Researcher: The surface this antibody Fv covers is a patchwork of helices, loops and a short stretch of strand, with charged side chains lying among prolines and aromatic rings. It belongs to SoxA, a subunit of L-cysteine S-thiosulfotransferase from Chlorobaculum tepidum.

The target sequence is: EVNYQALVDADVKAFQGFFRKEFPDVKLEDFGNGVYALDEDARKQWKEMEEFPPYELDVEAGKALFNKPFANGKSLASCFPNGGAVRGMYPYFDEKRKEVVTLEMAINECRVANGEKPYAWEKGDIARVSAYIASISRGQKVDVKVKSKAAYDAYMKGKKFFYAKRGQLNMSCSGCHMEYAGRHLRAEIISPALGHTTHFPVFRSKWGEIGTLHRRYAGCSNNIGAKPFAPQSEEYRDLEFFQTVMSNGLKYNGPASRK

The starting design is: VH: QLQLQESGPGLVKPSETLSLTCTVSGGSISDVYYYWGWIRQPPGKGLEWIGRIHYEGYTYYNPSLKSRVTISVDTSKNQFSLKLSSVTAADTAVYYCARTPYTSSGYFDYWGQGTLVTVSS VL: SYVLTQPPSVSVAPGQTARITCGGNDIGERSVHWYQQPPGQAPVVVVYYDSDRPSGIPERFSGSNSGNTATLTISRVEAGDEAVYYCQVWDSSSKHYVFGGGTKLTVL

Here is the predicted structure of the unmutated complex.
Amino acid sequence: EVNYQALVDADVKAFQGFFRKEFPDVKLEDFGNGVYALDEDARKQWKEMEEFPPYELDVEAGKALFNKPFANGKSLASCFPNGGAVRGMYPYFDEKRKEVVTLEMAINECRVANGEKPYAWEKGDIARVSAYIASISRGQKVDVKVKSKAAYDAYMKGKKFFYAKRGQLNMSCSGCHMEYAGRHLRAEIISPALGHTTHFPVFRSKWGEIGTLHRRYAGCSNNIGAKPFAPQSEEYRDLEFFQTVMSNGLKYNGPASRK
Amino acid sequence: QLQLQESGPGLVKPSETLSLTCTVSGGSISDVYYYWGWIRQPPGKGLEWIGRIHYEGYTYYNPSLKSRVTISVDTSKNQFSLKLSSVTAADTAVYYCARTPYTSSGYFDYWGQGTLVTVSS
Amino acid sequence: SYVLTQPPSVSVAPGQTARITCGGNDIGERSVHWYQQPPGQAPVVVVYYDSDRPSGIPERFSGSNSGNTATLTISRVEAGDEAVYYCQVWDSSSKHYVFGGGTKLTVL
């Protein structure tokens, strides 16, 4: 009988081993901080920003949205255990539905199940609710399980996506965020892929607002001349699943500020 | 309550383009949590999926039909449409529009009544 | 591409139990949905995600899915259950909704 978790754990060891070898002075736990773990000047600026983080009001608005009564008298709080401290439960593979479920999917499924209009996927109120949930979940361990053949198939689709070259630049997620991690590309330092999903949603100065992981995926696709997939598509949910499994053992640390 | 209604010509000549519209009422085609699809059924035969669209324009098509199919959306009219080019008698069928949740393993939870399109000279 | 196989017909006496099968390679690893299509009407989902029922579908409709076979079970069959029943899955590799060929249920 195939032990899918053992296959995945071997991939995790190899993936994290690559970054430990490439960045031997960076603690594994610090990869959730992206370029701030690699560059002292960026880290200083980030620490100053975190004294008065730009996402602070988004977290407050997210809390209000999380507790706001629906027309039926329930709220988002009705759907999520632990008072909403549930970031560590997502993403997961739903064995009944045979698909990956993300936090954003669960938020909108709660709303639709209670007769409310779903939020837009990439930004706005979904990112504010996500930020609140992340903020009260800080320090929860990344521990994504891959135990069934169906879950492993979803994991492998995400893995294939991560390594597949795309777009006019013939570039992959791995090309930038593994092979060129830590290098300068124009005025930017390319972040290592390890720890990418742990700190979302992010307030990006480039966006001027908080946004989701899948908004960032679409942006990266556009940068290499590839047509983005739909937000919360099977492709992007499987990619998030793979990326988050690769970060097993790290801690969730969102929301965050990024350039 | 959500309703879907197919409309379009019931007779199409061979080699021409079959064109149908689905009008959505009691709900919004711009709802991010749904795909909108087309399924057909030749007389006395089984169901065949044609394709689906999200209102932002993301599509998947049945590989066997992909070269001839275009599905599009008009959010201002709360409608989506099907064009099938170069039709033959094999394209004679009842055509249904339907909705499915925004999931990979989704099912078609609402269907239109269907409209028969006959391809004949 | 992925294939679903259904028997073309099933006959059952009123009050008895009908079992309609949907065969597919490792279908137990997939979510199976079932549609009822009465004569001259559009299909209506009666079971989804293997075993869940939509609101308004009687509990005598049930489903199971394991190994290479999914089964729709209709207990205490009524004349009004005469219809063609289709199973359906999503095939992620081909990006294709796959329907079975349909099973005509006749109530004798």

Modeller: The structures and outcomes here are all computed, so they are plausible predictions that no measurement has checked. Residues are numbered sequentially along each chain, with no antibody numbering scheme.

Researcher: Does binding get worse or better with light-chain Y49T?

Modeller: Far worse, most likely. Light-chain Y49 rests against target K96 and R97, and with threonine there is no reliable placement of the antibody. The short side chain probably cannot replace the ring's broad contact with those long residues. The starting sequence remains the working design.

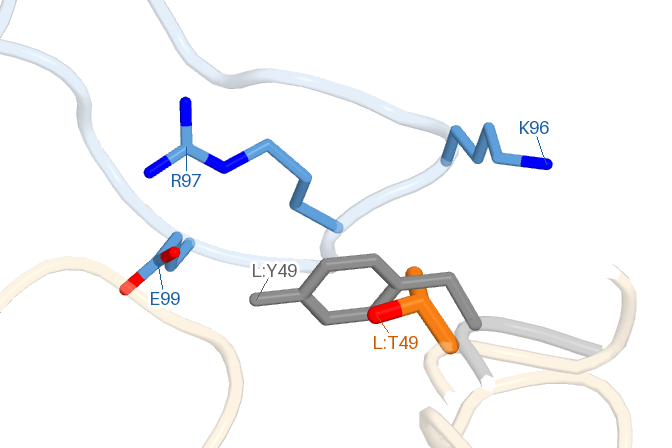
Light-chain Y49T beside target K96, R97 and E99, with the old side chain gray, the new one orange and target residues blue. Each close-up shows one of several predicted models, with close polar atoms joined by dashes; a bond that most other predictions lack is treated as absent in the text.

Researcher: If heavy-chain Y33W and light-chain R30K go in together, is the complex more or less stable?

Modeller: Much less stable, by prediction. Heavy-chain Y33 hydrogen-bonds to target E109 and nestles against E109, V112, P118 and W121, while light-chain R30 only grazes target K98. The variant has no dependable bound arrangement. Tryptophan may fit the tyrosine's site poorly, but neither edit can be blamed alone, and neither is kept.

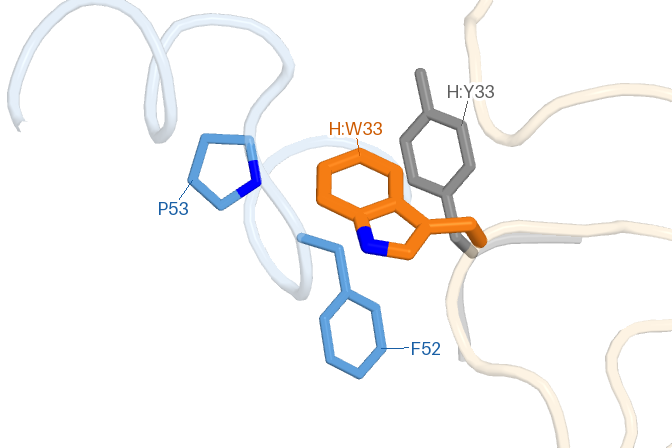
Heavy-chain Y33W, with the earlier binder superimposed on the variant and target F52 and P53 drawn.

Researcher: What is your best estimate for heavy-chain Y58W: does it strengthen, weaken or preserve binding?

Modeller: It probably weakens it, by this estimate. Heavy-chain Y58 lies along the target loop of F229, A230 and P231. Tryptophan keeps those contacts and reaches P228 too. Elsewhere the light chain gains contacts, while heavy-chain S104 stops packing against target E99. These shifts do not clearly explain the result, and tyrosine stays.

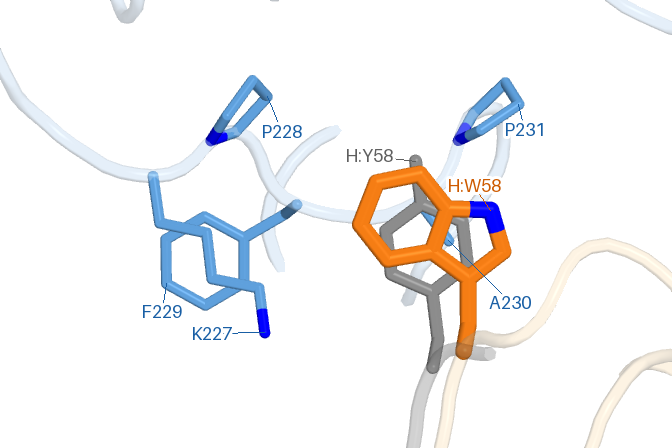
Heavy-chain Y58W beside the target stretch from K227 to P231.

Researcher: Is light-chain K95N likely to make the binder stickier?

Modeller: No, it is predicted to be far less sticky. Light-chain K95 forms salt bridges with target E234 and E235, neighbours on a helix. Asparagine is shorter and neutral, and the variant cannot be docked with confidence. I infer that this acidic patch needs a positive partner, so lysine stays.

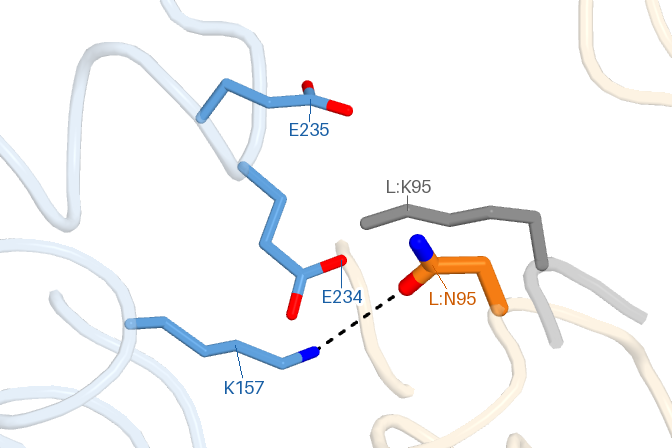
Light-chain K95N with target K157, E234 and E235.

Researcher: In short, what is the expected effect of heavy-chain S104V?

Modeller: It is expected to enhance binding. This serine, in the third heavy-chain binding loop, hydrogen-bonds through its side chain to target E99 and R237. Valine gives up those bonds but retains the backbone bond to E99 and the packing against E99 and E234. Heavy-chain S105 also loses a bond to the target R97 backbone, while light-chain D52 gains packing against target K96. Glutamates have nonpolar stems, and a compact branched side chain may fit between them more snugly. The edit joins the working design.

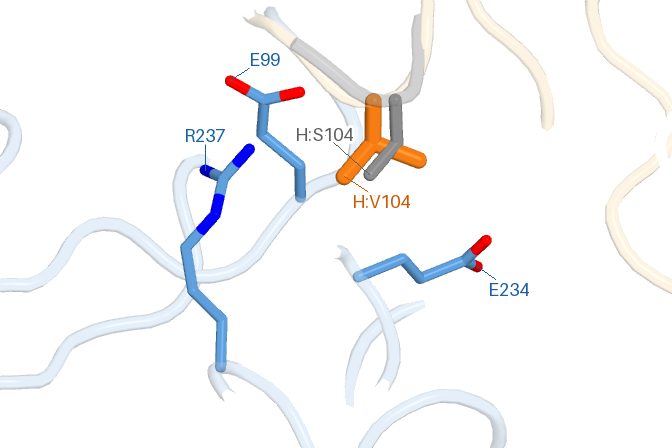
Heavy-chain S104V among target E99, E234 and R237.

Researcher: What consequence does heavy-chain D31M have for binding?

Modeller: Predicted binding becomes much weaker. Heavy-chain D31 leans on target P118, and with methionine the antibody's position is uncertain. That contact alone does not explain so large a loss. Aspartate stays.

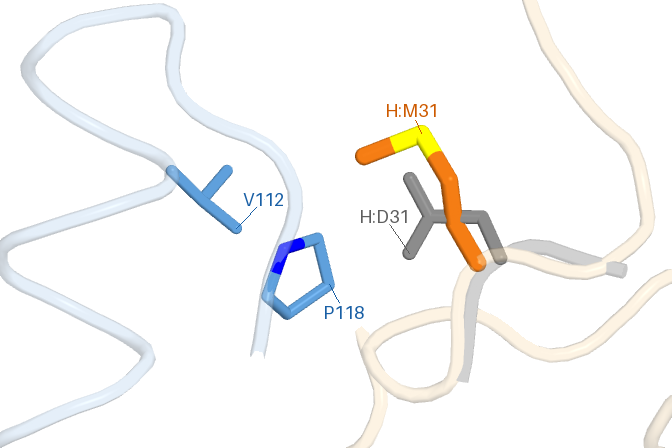
Heavy-chain D31M with target V112 and P118.

Researcher: Is binding better or worse with heavy-chain V104Y?

Modeller: Far worse, the prediction says. Tyrosine keeps valine's contacts, adds packing against target R237, and hydrogen-bonds to target D238 and the V100 backbone. Heavy-chain S105 gains bonds too. However, heavy-chain Y33 loses its bond to target E109 and its contact with W121. The bulky ring may win local contacts at the cost of the fit elsewhere. The working design keeps valine.

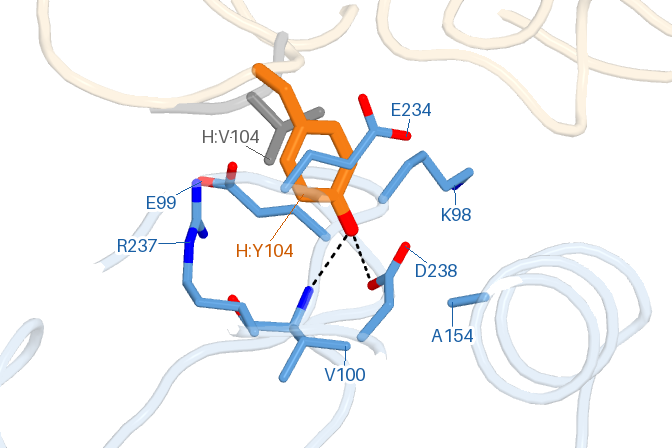
Heavy-chain V104Y with target residues including E99, V100, E234, R237 and D238.

Researcher: Would light-chain S51E leave the complex more or less stable?

Modeller: About equally stable, as modelled. Light-chain S51 hydrogen-bonds to target K96, whereas glutamate only brushes it. A loose attraction between opposite charges may just offset the lost bond. The edit is not carried forward.

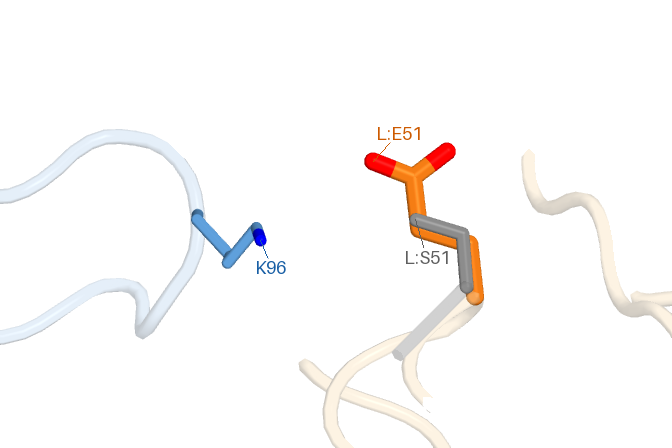
Light-chain S51E beside target K96.

Researcher: Do you estimate that light-chain S51D strengthens, weakens or preserves binding?

Modeller: It strengthens it, by this estimate. Aspartate replaces serine's hydrogen bond with a salt bridge to target K96. Glutamate carries the same charge without the benefit, so the shorter reach of aspartate probably puts the carboxylate where the lysine can meet it. This edit joins heavy-chain S104V in the working design.

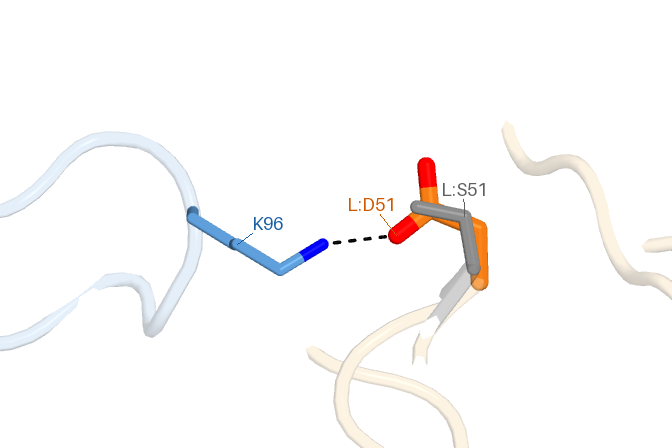
Light-chain S51D beside target K96.

Researcher: Is the binder likely to be stickier with heavy-chain Y33F?

Modeller: No, it is expected to be less sticky. Phenylalanine maintains the ring's packing and also touches target M105 and N108, but it has no hydroxyl to bond with E109. Elsewhere, backbone bonds appear and light-chain E29 loses its packing against target K149. The gains apparently do not repay the loss of the hydroxyl's bond, so tyrosine stays.

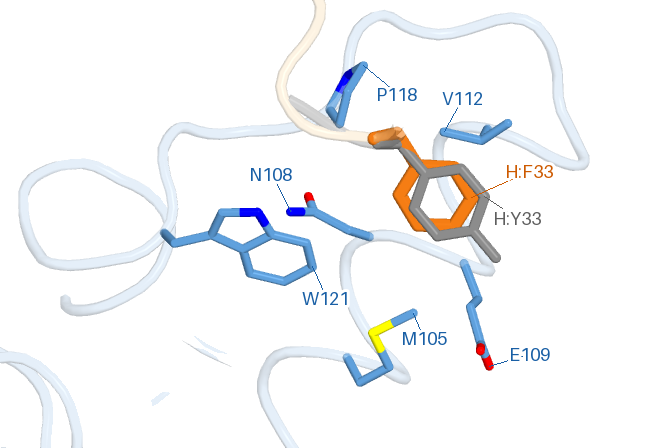
Heavy-chain Y33F among target M105, N108, E109, V112, P118 and W121.

Researcher: Briefly, what effect is expected from heavy-chain H54F together with light-chain E29S?

Modeller: They are expected to enhance binding greatly. Heavy-chain H54 has no consistent target contact, and phenylalanine only skims target W121. Light-chain E29 lies against target K149 and bonds to the A150 backbone, while serine makes glancing contact with these and K98. Light-chain D26 now settles against target K149, although near the like charge of D153. Light-chain Y49 gains a backbone bond to target K96, and heavy-chain Y33 loses contact with target P118.

The edited residues touch too little to explain the gain, which may come from their neighbours adjusting. Neither edit can take the credit alone, and both enter the working design.

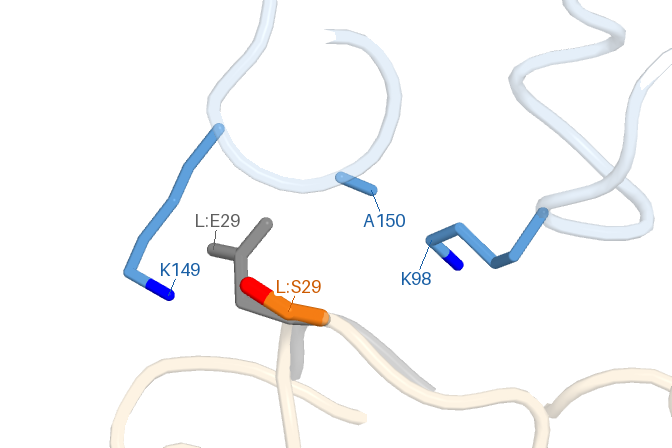
Light-chain E29S with target K98, K149 and A150.

Researcher: What happens to binding with heavy-chain Y58S and heavy-chain V104R combined?

Modeller: Computed binding becomes much weaker. Serine gives up the tyrosine's packing along target F229 to P231, scarcely reaching A230. Arginine keeps valine's contacts and forms salt bridges with target E234 and D238, but comes close to the positive K157. Light-chain D26 also loses its packing and salt bridge with target K149. Lost ring contact, crowding or repulsion could each contribute, and this variant cannot separate them. Neither edit is kept.

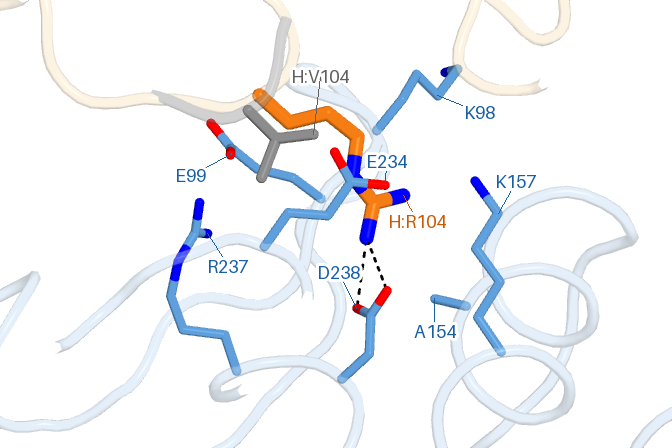
Heavy-chain V104R with target residues including E99, K157, E234 and D238.

Researcher: Does the light-chain S31Y variant bind worse or better?

Modeller: Far worse, according to the prediction. Light-chain S31 hydrogen-bonds to the backbone of target R97, and tyrosine leaves no trustworthy picture of the complex. A position so near the target's backbone probably lacks room for a ring. Serine stays.

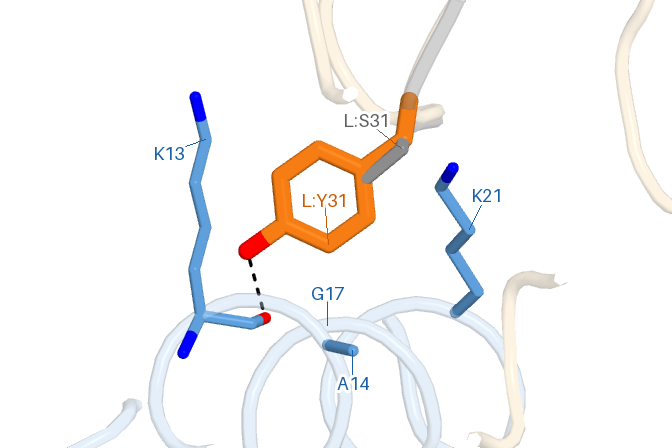
Light-chain S31Y, with the earlier binder superimposed on the variant and target K13, A14, G17 and K21 drawn.

Researcher: If light-chain Y49W goes in, is the complex more or less stable?

Modeller: Much less stable, as modelled. In the working design, light-chain Y49 makes a backbone bond to target K96 and lies against R97. Tryptophan touches both but loses that bond. Light-chain S31 gains a bond to the target K96 backbone, while heavy-chain Y33 loses its bond to target E109. The larger ring may shift how the antibody sits, so tyrosine stays.

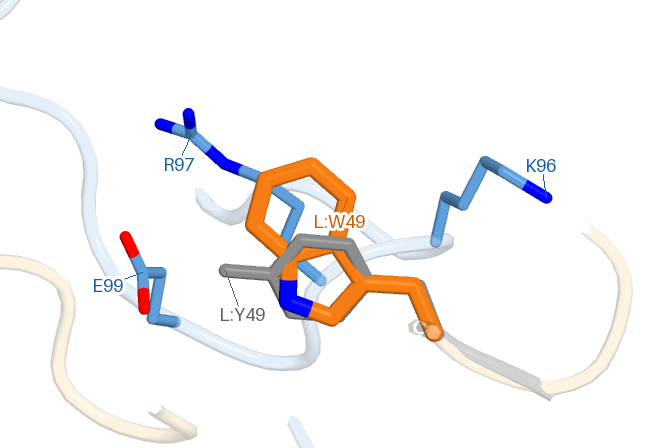
Light-chain Y49W beside target K96, R97 and E99.

Researcher: Which design ranks highest overall?

Modeller: The one carrying heavy-chain H54F and S104V with light-chain E29S and S51D. It is predicted to bind far better than the start, with a confidently modelled interface.

Its sequence is: VH: QLQLQESGPGLVKPSETLSLTCTVSGGSISDVYYYWGWIRQPPGKGLEWIGRIFYEGYTYYNPSLKSRVTISVDTSKNQFSLKLSSVTAADTAVYYCARTPYTVSGYFDYWGQGTLVTVSS VL: SYVLTQPPSVSVAPGQTARITCGGNDIGSRSVHWYQQPPGQAPVVVVYYDDDRPSGIPERFSGSNSGNTATLTISRVEAGDEAVYYCQVWDSSSKHYVFGGGTKLTVL

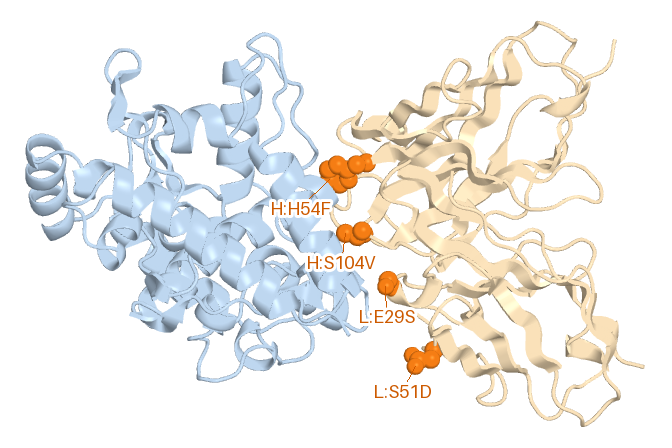
The whole final complex, with the target pale blue, the binder pale orange and side chains that differ from the start as orange spheres.

Researcher: What does this target want from a binder?

Modeller: The predictions favor well-placed opposite charges. Light-chain D51 and D52 meet target K96, light-chain D50 meets target K98, and light-chain D26 meets target K149, while light-chain K95 pairs with target E234 and E235.

They favor tyrosine at heavy-chain 33, where it bonds to target E109, at light-chain 49 against target R97, and, less certainly, at heavy-chain 58 along target F229 to P231. They prefer compact side chains elsewhere: valine at heavy-chain 104 between target E99 and E234, serine at light-chain 31 and aspartate at heavy-chain 31. Heavy-chain F54 and light-chain S29 are supported only as a pair.

They argue against resizing those tyrosines, neutralizing light-chain K95 or putting bulk at the compact positions. Extra contacts at an edited residue can accompany weaker predicted binding, so judge each edit across the whole interface.